The target is a TfoX/Sxy family protein from Phaeodactylibacter sp., possibly a single domain of it. Its site combines nonpolar strand and loop residues with a neighbouring helical stretch and several arginines.

Target sequence: MEKNTTFANRENYLNYILGQLSELDNFTFRKMIGGIGFFRDELMFGAIIGGKLRFRASAACAEQCGTTSYLFDEWARQSCEVPENVIEDKAVLKSWAERSIALLERGKERA

The starting design is a 64-residue minibinder with three helices: EDFWEELWRRFQRFAQAGNYRENARAFARQLKRELEKREGISESEKRIRIDWFMLLLIKLLEEQ

Predicted starting complex, target first:
Amino acid sequence: MEKNTTFANRENYLNYILGQLSELDNFTFRKMIGGIGFFRDELMFGAIIGGKLRFRASAACAEQCGTTSYLFDEWARQSCEVPENVIEDKAVLKSWAERSIALLERGKERA
Amino acid sequence: EDFWEELWRRFQRFAQAGNYRENARAFARQLKRELEKREGISESEKRIRIDWFMLLLIKLLEEQ
């Protein structure tokens, strides 16, 4: 089975992530220097950095990411790479994104 | 926007320094202070830029 070219794989990954997020309501994305940010309103809940999708603010995610989260105060609920098996399932991916958004909204530094 | 590119250039130099793990907290604090003092940028845009560079720092540190 021949693989697609590296060229096509990069474009497919971005489009794939956008397609897999299609069931998530009320989000936008923005090209950022060095990657892509994902937002609910103006709240950044995720990113593509280094070719990998990450979600912010999950307590389980922060625990999995280890000790670096304590270096940045309110960033203790930091981003973690989203597992491929989660990305492959639109409903599960939506659930992870909504959990991250809910935690960020509850834990806003201004609240 | 020259300021956004300026921040990116500073991050790239920080990432190349080799001892960035030990200095990450100081870099993050300096970046936040500079953004908080900046005029002509909305408070929401300041937060977005802070959050973005904190994500970049976390990724950089996780690769050690």

Structures and binding outcomes here are all computed from models, not measured. Each mutant is compared with the parent sequence, the best design so far. Changes always refer to the binder, and the residues they contact belong to the target.

The first mutant is A24Q/I50F. A24, in helix 2, rests on target F72, while I50, in helix 3, has no steady partner. Predicted binding is essentially unaffected. Q24 only grazes L71, and F50 reaches W75, but binder A28 and L57 leave F72, so gains and losses may cancel.

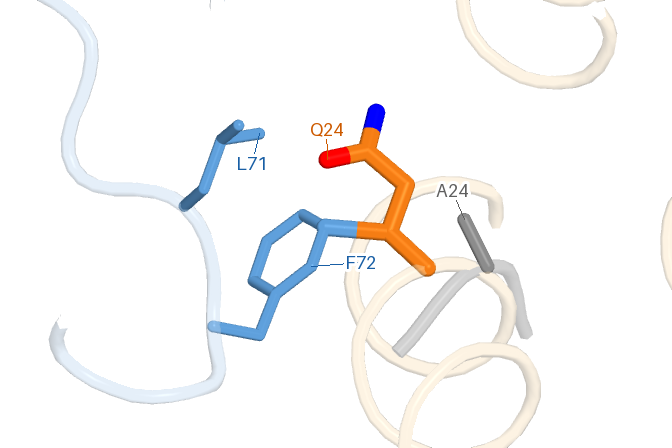
A24Q near target L71 and F72, with the old side chain gray, the new one orange and target residues blue. Only one of the repeated predictions is pictured each time, with dashes for its possible hydrogen bonds; only those that persist from model to model count as bonds in the text.

In R25M/A28F/I48R/I58V, R25 starts out hydrogen-bonded to the L71 backbone, A28 lies on F72, I48 on F39, and I58 on F72 and W75. I'd call this a heavy loser for predicted binding. No reliable pose emerges, so I can't say which change disturbs these mostly aromatic contacts.

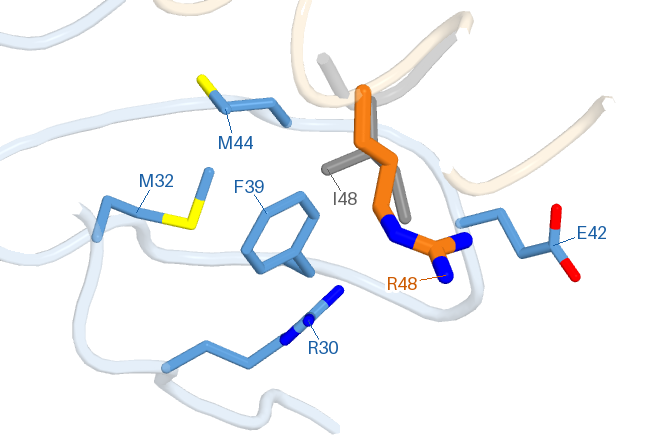
I48R with target R30, M32, F39, E42 and M44.

D51K/F53I/L55F/K59R alters helix 3, where D51 forms a salt bridge with target R56, F53 brushes I33, L55 lies against M44, R56 and W75, and K59 touches I49. The combination appears to compromise modelled binding severely. F55 finds A47, I49, R56 and S79, I53 loses contact, and R59 stays on I49. K51 puts a positive charge beside R56, making repulsion my main suspect.

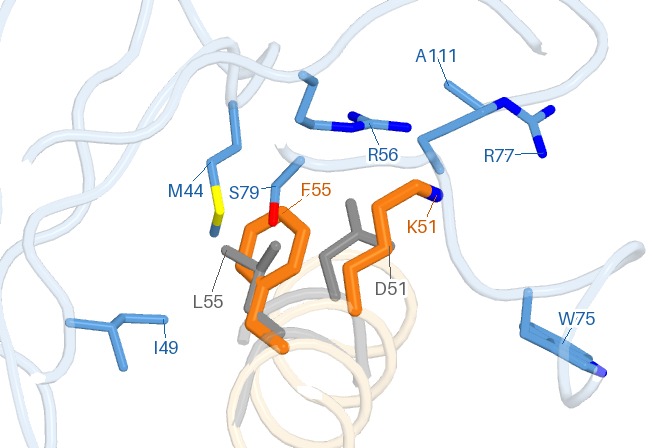
L55F and D51K with target M44, I49, R56, W75, R77 and S79.

A24I/R25F/E45F/K59Q replaces A24 on F72, R25 at the L71 backbone, E45 in its salt bridge with R30, and K59 on I49. It is predicted to make a poorer binder. I24 skims F72, F25 lies on L71 and F72, Q59 keeps I49, and F45 has no steady partner. The new packing probably fails to repay the lost polar interactions.

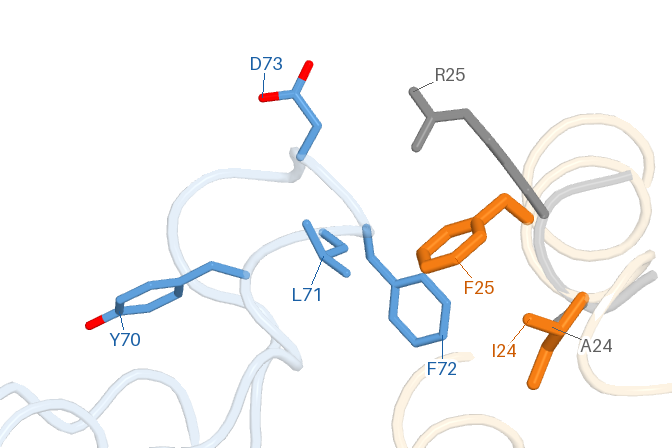
R25F and A24I with target Y70, L71, F72 and D73.

W4L/K59D involves W4, which grazes I33 from helix 1, and K59, still against I49. This mutant is the stronger binder in the prediction and becomes the parent sequence. L4 remains peripheral, while D59 keeps I49 and forms salt bridges with target K52 and R54. An acid plausibly suits that basic patch better than lysine, though W4L could contribute.

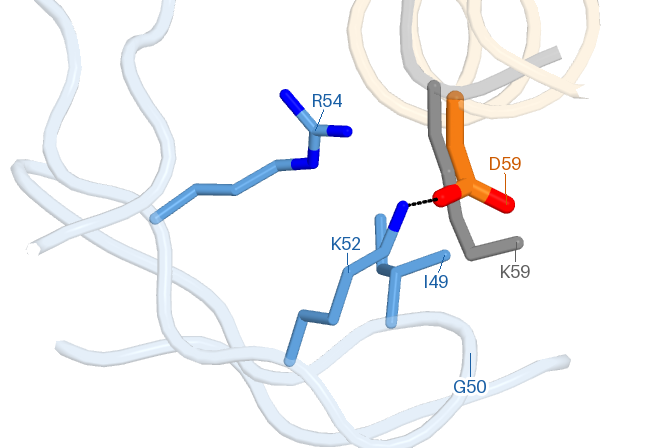
K59D with target I49, G50, K52 and R54.

Next comes A28G/D51K/L55V/L56M. In the parent, A28 touches F72, D51 pairs with R56, L55 meets M44, and L56 meets I49. Predicted binding suffers badly, and the model finds no dependable pose. Lysine at 51 is again suspect, but glycine and valine also remove packing surface and tend to weaken helices.

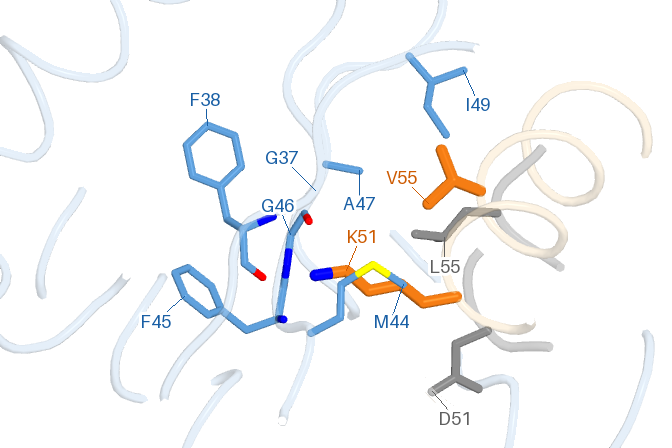
D51K and L55V, laid onto the earlier design's pose, with target G37, M44, G46, A47 and I49.

A28G/F53Y/D59G takes A28 from F72, F53 from the edge of I33, and D59 from I49, K52 and R54. I'd expect a much weaker binder from this prediction. Y53 settles on I33, but G28 loses contact, G59 merely brushes R54, and binder L57 leaves F72. The glycines likely cost packing, charge pairing and helix stability.

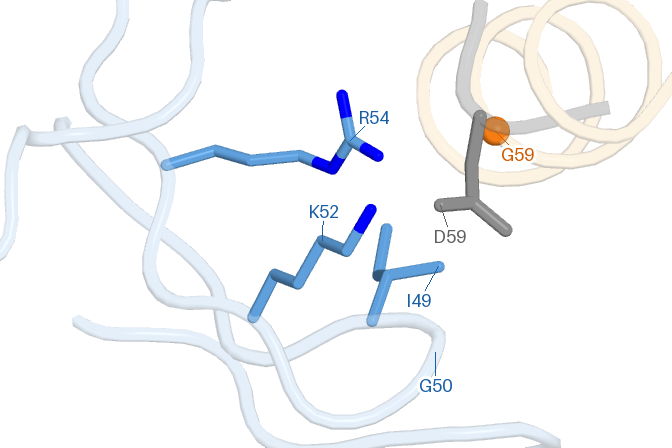
D59G with target I49, G50, K52 and R54.

In W8Y/S44T/L55M/E63N, W8 initially covers I33 and G34, S44 hydrogen-bonds to E42, L55 touches M44, and E63 is free in the tail. The set appears to boost computed binding and is carried forward. Y8 keeps the same partners, T44 adds packing to its hydrogen bond, M55 reaches A47 and R56, and N63 stays free. Binder E5 also meets I33. Flexible methionine may fit the strand surface better, though no change is isolated.

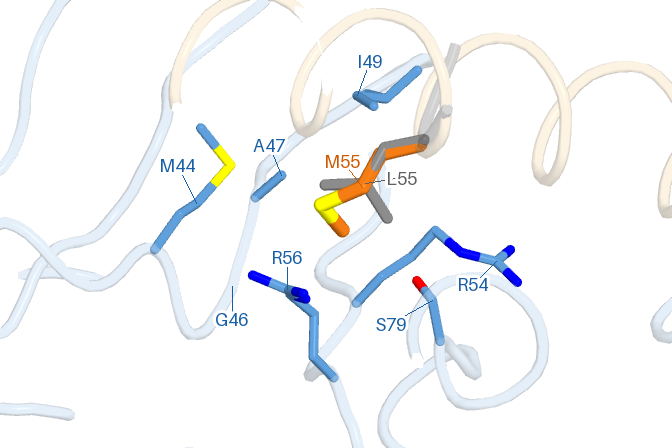
L55M with target M44, G46, A47, I49, R54 and R56.

R25Q/M54A/D59Y/E62K alters R25, bonded to the Y70 backbone, M54 on W75, D59, now touching just I49, and E62, paired with target R54. It is predicted to leave the binder weaker than its parent. Q25 only skims Y70 and L71, A54 keeps W75, Y59 spreads over I49, G50 and R54, and K62 bonds to the S79 backbone. Removing acids near R54 and losing the R25 hydrogen bond probably outweigh the new contacts.

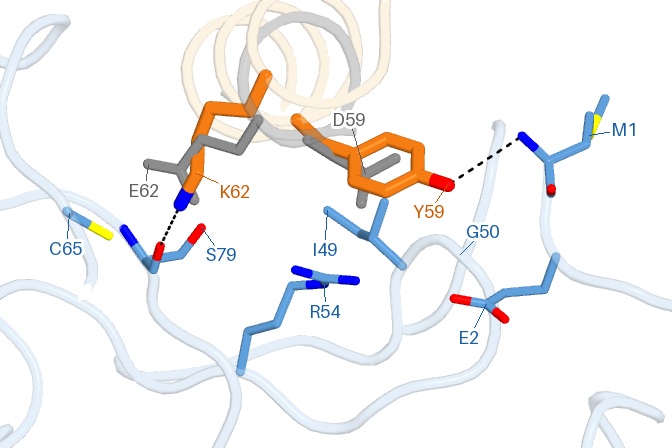
D59Y and E62K with target I49, G50, R54, C65 and S79.

For A24M/L61A, A24 lies at the fringe of L71 and F72, and L61 rests on T68 and F72. The mutant is by far the weaker binder in the model. Neither new residue holds a contact, while binder Y8 leaves I33 and G34, and A28 leaves F72. Shortening the leucine may loosen this end and let the binder shift.

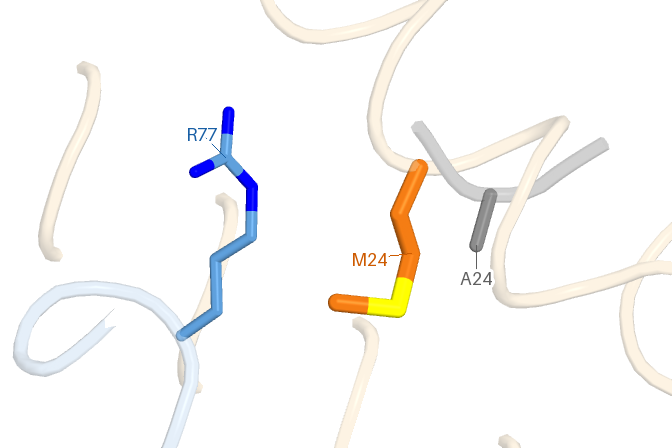
A24M near target R77, with the old binder laid onto the new pose.

R10E/D51E/W52F changes the noncontacting R10, D51 against R56 and W75, and W52. This tryptophan sits among target M32, I33, G35, I36, M44, A47 and I49 and hydrogen-bonds to the I33 backbone. Predicted binding suffers greatly. E10 stays free and E51 retains the salt bridge. F52 occupies much the same pocket but has no ring NH to donate the hydrogen bond, a plausible cost.

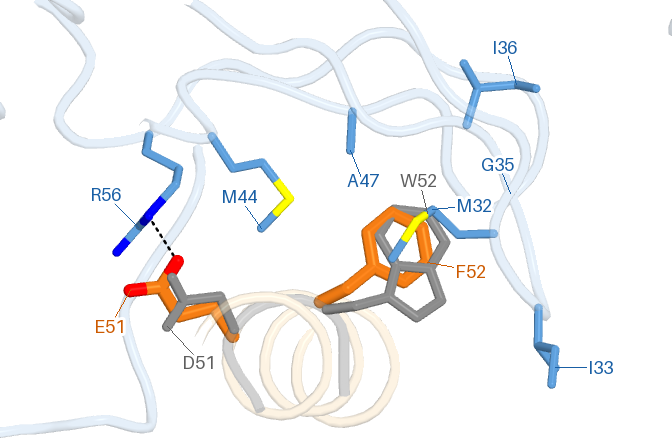
W52F and D51E with target M32, I33, G35, I36, M44, A47 and R56.

In R49Q/W52F/M54D, R49 starts near the like-charged R30, W52 in its pocket, and M54 on W75. I'd call this roughly neutral for predicted binding, so the parent stays. Q49 grazes R30 and M32, D54 grazes R77, and F52 again lacks the hydrogen bond. More favorable charges near the target's arginines may offset that loss.

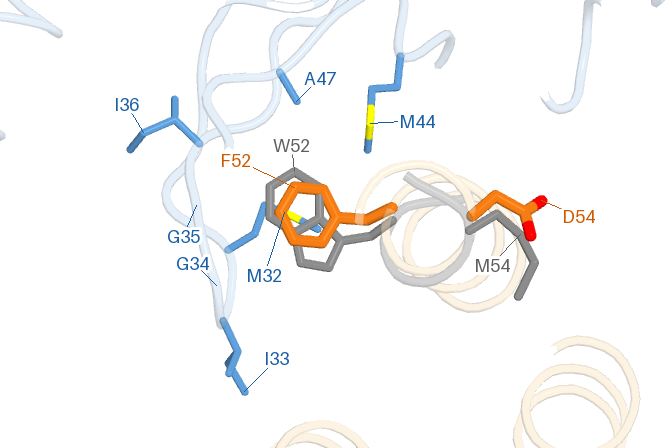
W52F and M54D with target M32, I33, G34, G35, I36, M44 and A47.

R49Q/D51E/M54D starts from the same parent, with R49 near R30, D51 paired with R56, and M54 on W75. It appears to improve modelled binding and becomes the parent sequence. Q49 removes the like-charge pairing, E51 holds R56, and D54 touches F72 and forms a salt bridge with R77. Binder R47 also bonds to the E42 backbone. Better charge matching, with the tryptophan retained, is the likely explanation.

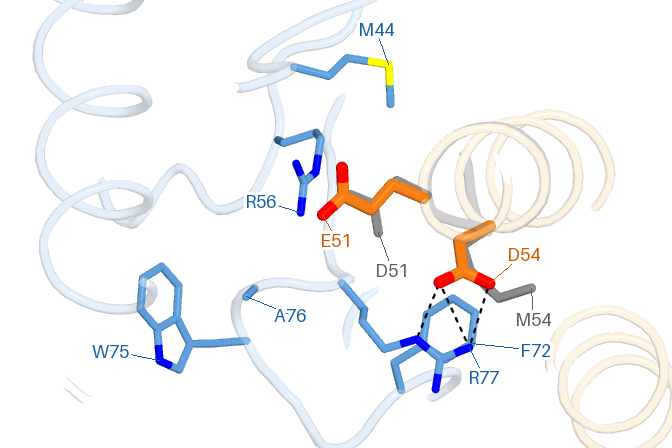
D51E and M54D with target M44, R56, F72, W75, A76 and R77.

W52F/L61A alters the pocket tryptophan and L61, which now lies on L71. It is predicted to make a far poorer binder. F52 keeps broad packing without the hydrogen bond, A61 loses contact, and binder E5 and A28 leave I33 and F72, respectively. Both ends of the interface seem to loosen.

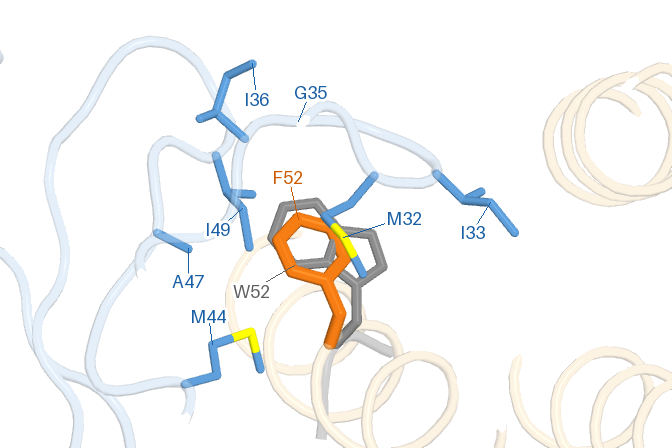
W52F with target M32, I33, G35, I36, M44, A47 and I49.

A17Q/W52F changes a loop alanine with no steady target contact and the same I33-bonded tryptophan. This mutant is much the weaker binder by prediction. Q17 stays free, F52 loses I33, and binder A28 and D54 leave F72. With position 17 off the interface, this is the clearest evidence that phenylalanine substitutes poorly for W52.

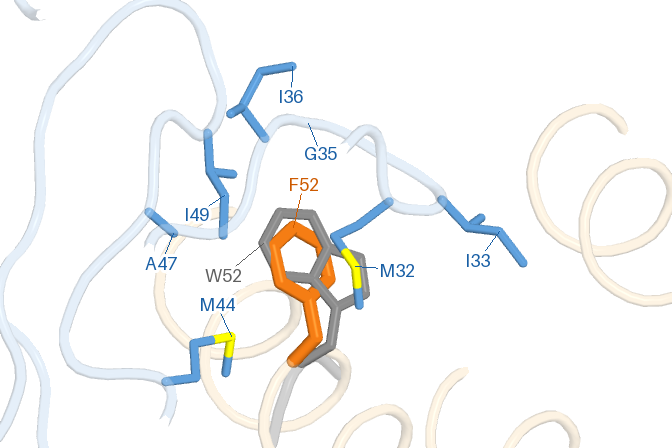
W52F among target M32, I33, G35, I36, M44, A47 and I49.

In E5S/Y8K/A28M/D59I, E5 initially touches I33, Y8 covers I33 and G34, A28 meets F72, and D59 meets I49. Predicted binding falls sharply. S5 and M28 have no steady contacts, K8 retains only I33, and I59 lies on I49 and R54. Thinner loop coverage and a lost acid may both matter, though the changes can't be separated.

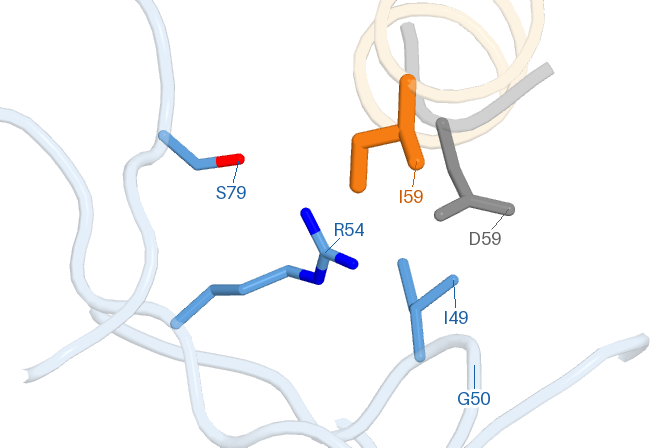
D59I with target I49, G50, R54 and S79.

The best design carries W4L/W8Y/S44T/R49Q/D51E/M54D/L55M/K59D/E63N. It has a confidently modelled interface and is predicted to bind far better than the start.

Final sequence: EDFLEELYRRFQRFAQAGNYRENARAFARQLKRELEKREGISETEKRIQIEWFDMLLIDLLENQ

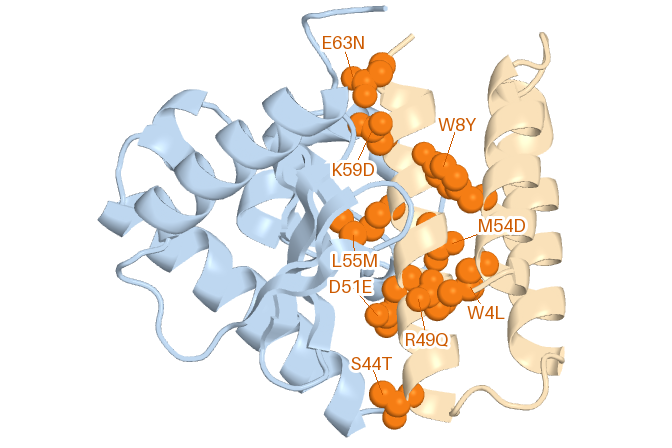
The final complex, with the target pale blue, the binder pale orange and side chains that differ from the start as orange spheres.

The predictions favor a binder anchored through helix 3, with tryptophan at 52 filling the nonpolar pocket and bonding to the target's I33 backbone. Around it they favor hydrophobic side chains: binder I48 on F39, M55 on the strands, L56 on I49, I58 on F72 and L61 on L71. Helices 1 and 2 add an aromatic at 8 over I33, arginine at 25 for the Y70 and L71 backbone, and alanine at 28 against F72.

The target's basic residues appear to want acids: binder E45 for R30, E51 for R56, D54 for R77 and E62 for R54, with D59 nearby and a neutral residue at 49. The models argue against lysine at 51, phenylalanine at 52, glycine in the contacting helices and alanine at 61, although most of that evidence comes from combined changes.